# Nanobody designs against a Sphingorhabdus DUF4261 domain-containing protein

Target sequence: MEDRMSVISLLSAASFADLREMWRSVDFDRLGITFDDGSNPASVSGSLLFSGVAFSYALQSCPPPAATHHIFCNADLSDIQSAVHIDLGPAVASGRIVPAIVKALLELGDVLGRNLGIKAVFWSPAAVVSGYDYYAEAVAQYAQGAAFPALLCVGFDMSTIGTVQTTGLAWLCDQELTFTHPPLPMHEAMRYVVRLVHDLATQGAYDRALELPGLHADEVVVVTPSPDQGKVNACLVNGIEAIKSVQ

Starting nanobody, numbered sequentially like the target: QVQLVESGGGLVQAGGSLRLSCAASGRTDGILNMGWFRQAQGKEREFVATIALSGGLTYYTNSVKGRFTISRDDATNTVYLQMNSLKPEDTAIYYCAANAPKRYSIPLKAEDYNYWGQGTQVTVSS

Predicted structure:
Amino acid sequence: MEDRMSVISLLSAASFADLREMWRSVDFDRLGITFDDGSNPASVSGSLLFSGVAFSYALQSCPPPAATHHIFCNADLSDIQSAVHIDLGPAVASGRIVPAIVKALLELGDVLGRNLGIKAVFWSPAAVVSGYDYYAEAVAQYAQGAAFPALLCVGFDMSTIGTVQTTGLAWLCDQELTFTHPPLPMHEAMRYVVRLVHDLATQGAYDRALELPGLHADEVVVVTPSPDQGKVNACLVNGIEAIKSVQ
Amino acid sequence: QVQLVESGGGLVQAGGSLRLSCAASGRTDGILNMGWFRQAQGKEREFVATIALSGGLTYYTNSVKGRFTISRDDATNTVYLQMNSLKPEDTAIYYCAANAPKRYSIPLKAEDYNYWGQGTQVTVSS
């Protein structure tokens, strides 16, 4: 990963000059943000502290990112002109697999976004862009004990019938998920996938074969990590007969 | 092929209420979200509201927040738009739309929706 600049981009329709002016006007102390290592709000890049975690930031003039997944957001984002980019600080670079650090990163995006008129949030590991109102609500729910906000941080490819494949989940847990299922409405299949993503993002990679309960009685999810553990297959068994008539 | 059929439009006085329905039929198993757009005379079709079928998450355009509620019948592929505190500015043809993408997305632009109903007229008199 030689060129990844940030994990989160807070996307703005404001010019860079206007975004910079808004940034300078933020009451960072009220938001629980302090600046570290000689950085200050007048700088367009630097380090900041939030929730006891050091993050890197940079303001840039930029076009809209190339997103693959759009969650409550316009696909073209044609009016985006600038962004605040946020990444894990050097001292916590491996913190991507620590749920509390990822939670702080998400909350920082919410706190800053509310004060900068942000339009959308780009999560680079999965190439997901979310509309800001949805992002803020999902993060607020997660902060209050709801499940991991999978739709903000993970892409889902459903182009192969009977399969849902994740993109960018490995950034959180070192493992990509392939979920295989009998014929189901896609919104039902996603209920299994989102639960598995929550487990992976909050508990870490599966390191051995196992069986998990499904969502209904007599269902089993058979989990099989690849030998190098960079991938995991999860297969829903039982329930095939109930879906057979879709065809 | 998904077919979408709207119903429930009509004439109502300002401050009144209407409930729109959209029934989806055909090959509906790929649908991830359904929503409503509207088109006023001489204007482009604009987003109103959407509901994701998994989890029931909703999103509204700002001008209808707090007045309109989108909901879904879990037992059917039917989506409702409850419209309260109607204003003359809400007068439009209301279209149901459904999204069945290959990559998980819940779009807000009309061009990103796969299936459309024929529309139902809502007229709000002052």

All structures here were computed, and every verdict on binding reflects a prediction, not a measurement.

Design 1. The CDR3 change D112M ranked far worse than the starting nanobody, the first parent. D112 had only grazed target A75, yet with methionine there the nanobody could not be placed reliably. So slight a contact does not explain the result; the aspartate may have helped shape the loop.

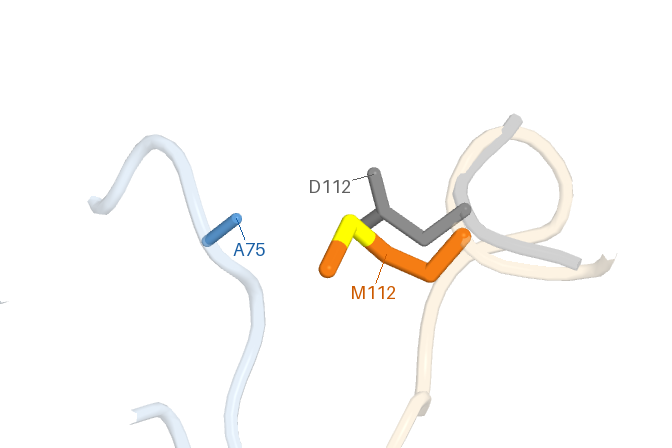
D112M laid onto the parent's pose near target A75, with the old side chain gray, the new one orange and target residues blue. Only one of the repeated predictions is pictured each time, with dashes for its possible hydrogen bonds; the text follows the consensus of the predictions, so the two can differ.

Design 2. With L32F in CDR1, the design came out far behind in the prediction. The leucine had rested against target M158 and M186, and the variant had no dependable pose. Phenylalanine is also hydrophobic, but its rigid ring may be too bulky here.

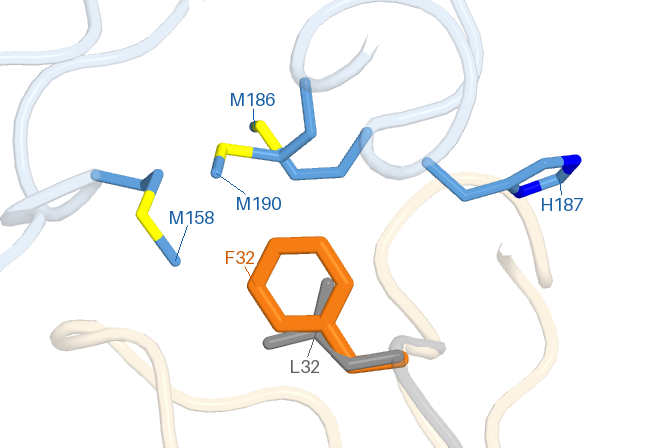
L32F beside target M158, M186, H187 and M190.

Design 3. L32Y together with Y59M in CDR2 ranked far worse. The parent's L32 lay against the target methionines and its Y59 against target F72, but no convincing complex emerged after the changes. Their effects cannot be separated, though design 2 suggests a ring at 32 could have been enough.

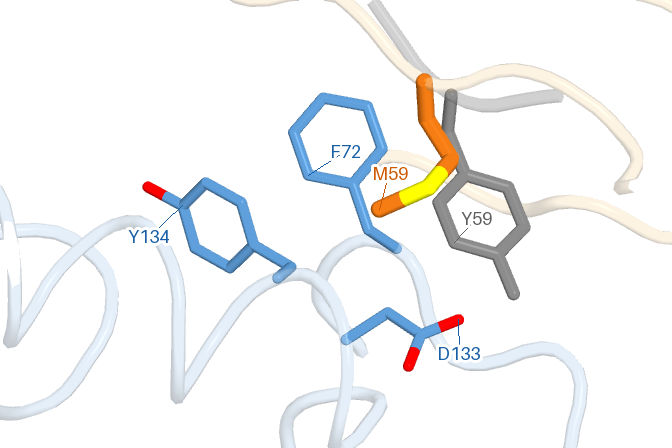
Y59M with target F72, D133 and Y134.

Design 4. I106Y in CDR3 left the design far behind the parent. I106 had leaned on target F72 while its backbone hydrogen-bonded to that of H70 and F72. The variant's placement was uncertain, perhaps because tyrosine could not fit while the backbones stayed paired.

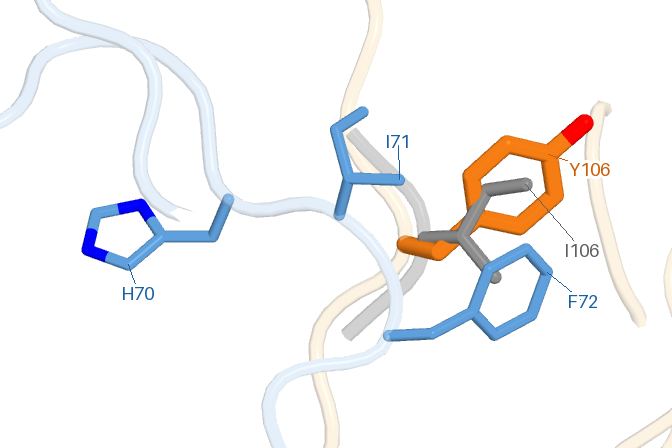
I106Y next to target H70, I71 and F72.

Design 5. The CDR2 changes L57M and Y59E ranked better, and this design became the parent. Flexible, hydrophobic M57 kept the leucine's contacts with target F72 and Y134. E59 still touched F72 and added a hydrogen bond to target N74, although it brought negative charge near target D133. The new bond or a closer methionine fit may have helped, but neither change was tried alone.

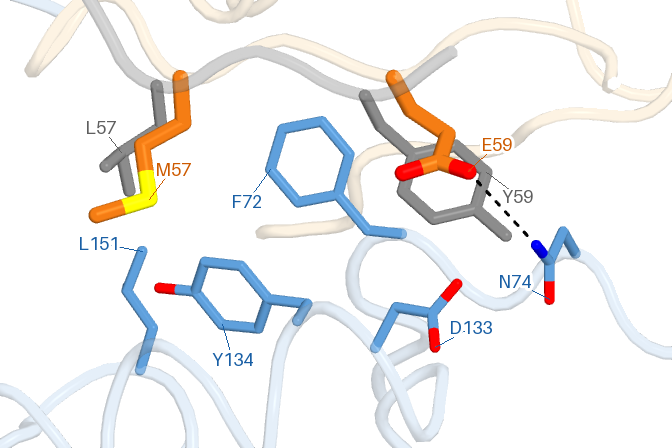
L57M and Y59E among target F72, N74, D133, Y134 and L151.

Design 6. Combining Y104V and P107H in CDR3 gave a design that ranked far worse. Y104 had filled a hydrophobic patch formed by target I71, L151, F156, M158 and M190. Valine kept the backbone hydrogen bonds to H69 and F156 but no longer reached I71 or L151. H107 lay against target H70, which proline had only brushed. An underfilled patch is a plausible cause, as is losing the proline's rigidity.

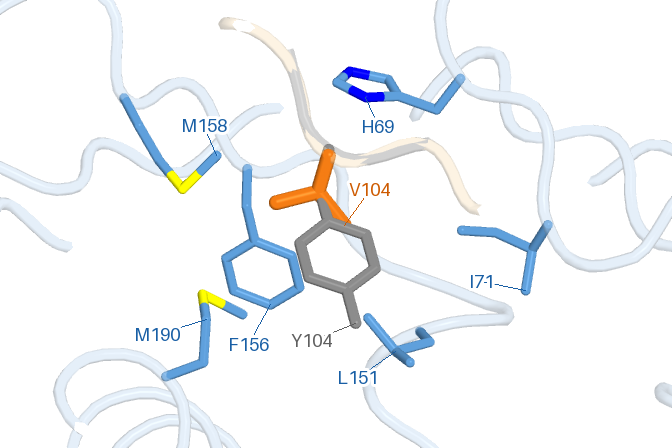
Y104V with target H69, I71, L151, F156, M158 and M190.

Design 7. A52D in CDR2, paired with S105I in CDR3, came out far behind in the prediction. In the parent, A52 touched target F72 and the S105 hydroxyl bonded to the backbone of target H70. The variant sat in a different pose, with D52 making no lasting contact and I105 against target L212. A charge beside the F72 ring or the missing hydroxyl could each have disfavored the original placement.

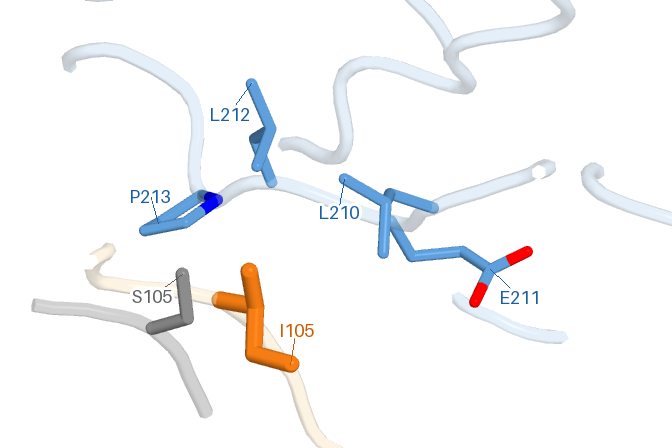
S105I near target L210, E211, L212 and P213, with the old binder laid onto the new pose.

Design 8. Y104F alone ranked worse than the parent. Phenylalanine covered the same hydrophobic patch and kept the backbone bonds to target H69 and F156. Only a hydroxyl was removed, and the contacts do not show why it mattered.

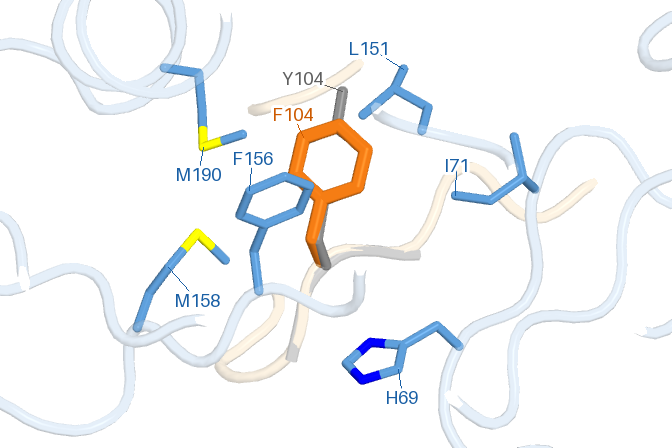
Y104F against target H69, I71, L151, F156, M158 and M190.

Design 9. A design carrying E59F and Y104M came out behind in the prediction. F59 stayed on target F72, removing the like charge near D133 but also the hydrogen bond to N74. M104 held the backbone bonds and most of the patch, but lost target M158. Either loss might account for the drop.

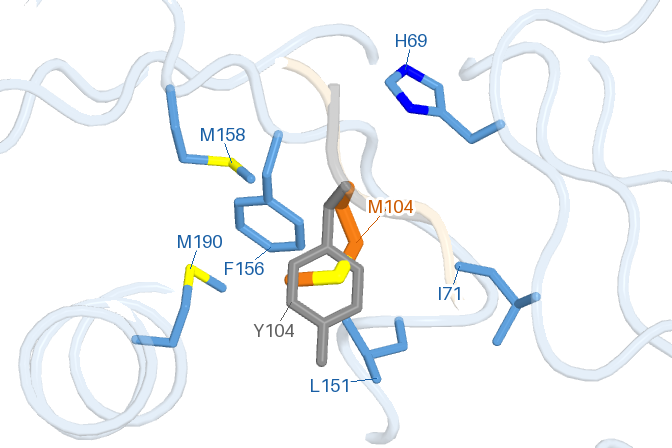
Y104M surrounded by target H69, I71, L151, F156, M158 and M190.

Design 10. L32Q ranked far worse. A polar amide replaced the leucine that had met target M158 and M186, and the prediction found no trustworthy pose. Taken with the aromatic variants, this suggests the site needs both leucine's modest size and its nonpolar character.

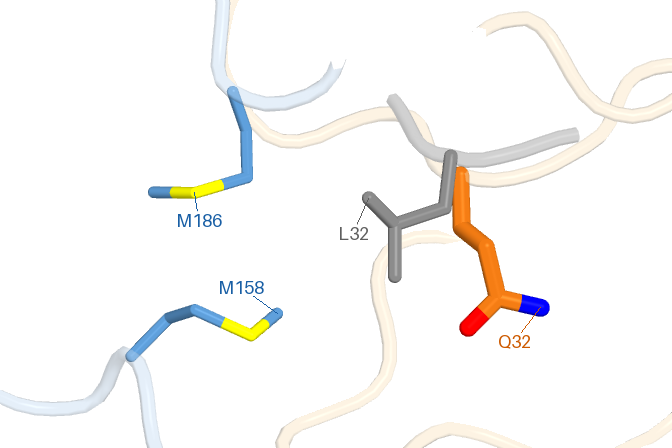
L32Q laid onto the parent's pose beside target M158 and M186.

Design 11. The reversion M57L, combined with Y104F, fell far behind the parent. L57 still touched target F72 and Y134, and F104 retained the tyrosine's contacts, so the contacts offer no explanation. The drop exceeded that for Y104F alone, suggesting that methionine at 57 helped in this background.

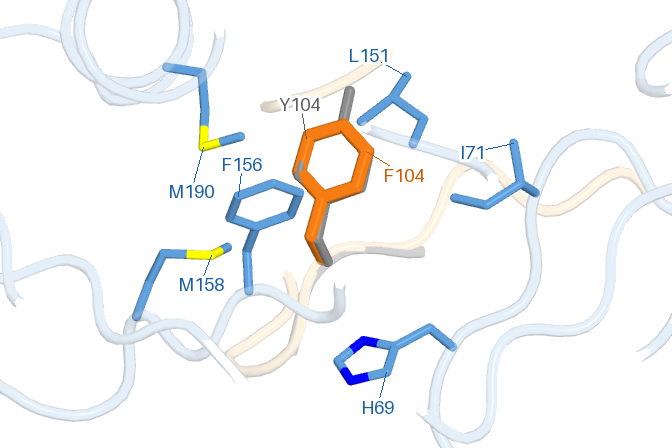
Y104F with target H69, I71, L151, F156, M158 and M190.

Design 12. I106L ranked far worse. Leucine matches isoleucine in size and hydrophobicity, yet the pose in which I106 paired with target H70 and F72 was no longer reliably predicted. Isoleucine branches next to the backbone and favors an extended chain, a property that both leucine and tyrosine lack and that may support this pairing.

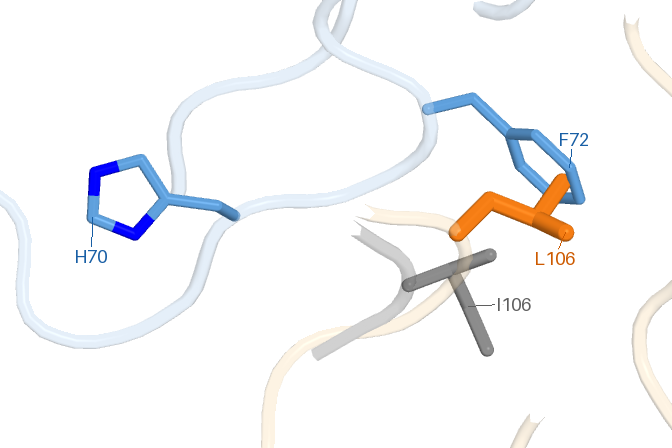
I106L laid onto the parent's pose at target H70 and F72.

Design 13. With L53N in CDR2, the design came out far behind in the prediction. L53 had lain against target H187, and the variant could not be positioned with confidence. Polar asparagine probably covers the histidine ring less well than leucine does.

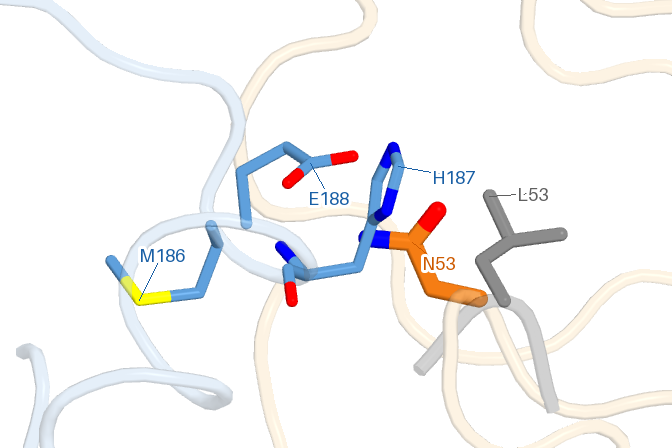
L53N laid onto the parent's pose near target M186, H187 and E188.

Design 14. G55F in CDR2 ranked better and was carried forward as the parent. Glycine had made no stable contact, whereas the phenylalanine ring reached target L151, R191 and V194. The backbone of binder S54 also gained a hydrogen bond to R191, M57 reached L151, and binder K109 replaced L108 against target N74. The gain probably came from covering unused nonpolar surface, which can include the long stem of an arginine.

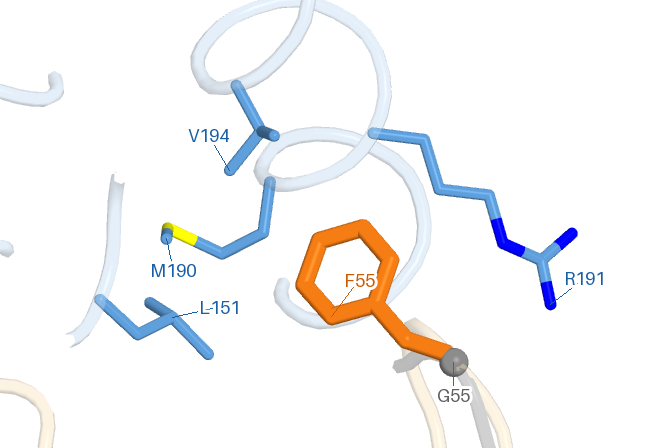
G55F with target L151, M190, R191 and V194.

Design 15. M57L and Y104F, now made on the F55 parent, ranked about the same as that parent, which was kept. L57 held target F72 and Y134 but lost L151. F104 covered the usual patch and showed a backbone bond to target H69 that this parent lacked, while binder L108 again took over from K109 against N74. The same pair had been very costly in design 11, so F55 may have made the interface more tolerant.

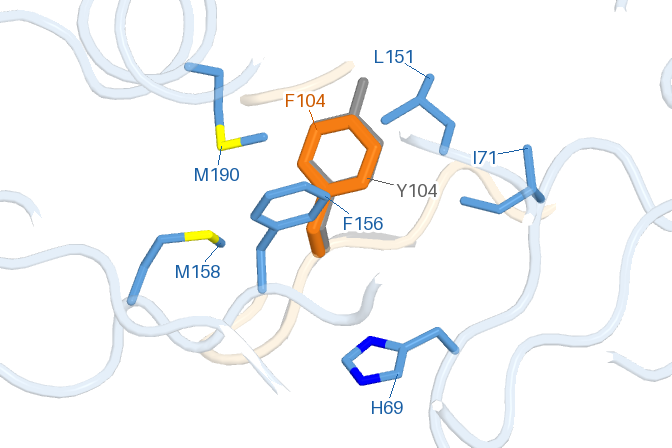
Y104F among target H69, I71, L151, F156, M158 and M190.

Design 14 was the best overall. It carried G55F, L57M and Y59E, had a confidently modelled interface, and ranked far better than the start.

Final sequence: QVQLVESGGGLVQAGGSLRLSCAASGRTDGILNMGWFRQAQGKEREFVATIALSFGMTEYTNSVKGRFTISRDDATNTVYLQMNSLKPEDTAIYYCAANAPKRYSIPLKAEDYNYWGQGTQVTVSS

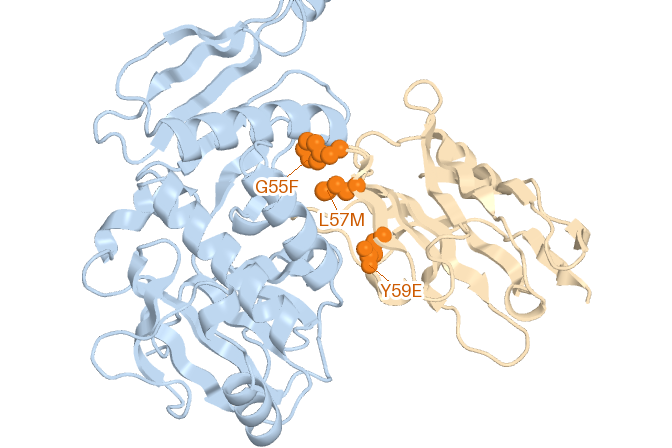
The final complex, with the target pale blue, the binder pale orange and side chains that differ from the start as orange spheres.

The predictions favor a binder whose CDR3 forms backbone hydrogen bonds with target H70, F72, F156, M158 and S159. Within that loop, they favor isoleucine at 106 against F72 and a large aromatic at 104 on the patch around F156. Tyrosine was the safer choice there, with phenylalanine tolerated alongside F55. S105, which bonded to the H70 backbone, is worth keeping, though it was never changed alone.

Around CDR3, the predictions favor nonpolar coverage: leucine at 32 on target M158 and M186, leucine at 53 on H187, phenylalanine at 55 on L151, R191 and V194, and methionine at 57 on F72 and Y134. The case for glutamate at 59 is less clear, since its bond to N74 was absent from the final model. Salt bridges from binder K65, R103 and K109 to target D133, D157 and D76, respectively, were modelled but not tested.

The predictions argue against rings or a polar amide at 32, asparagine at 53, leucine or tyrosine at 106, and methionine in place of D112. Valine at 104, histidine at 107, aspartate at 52 and isoleucine at 105 also look risky, though each was tried only as part of a pair.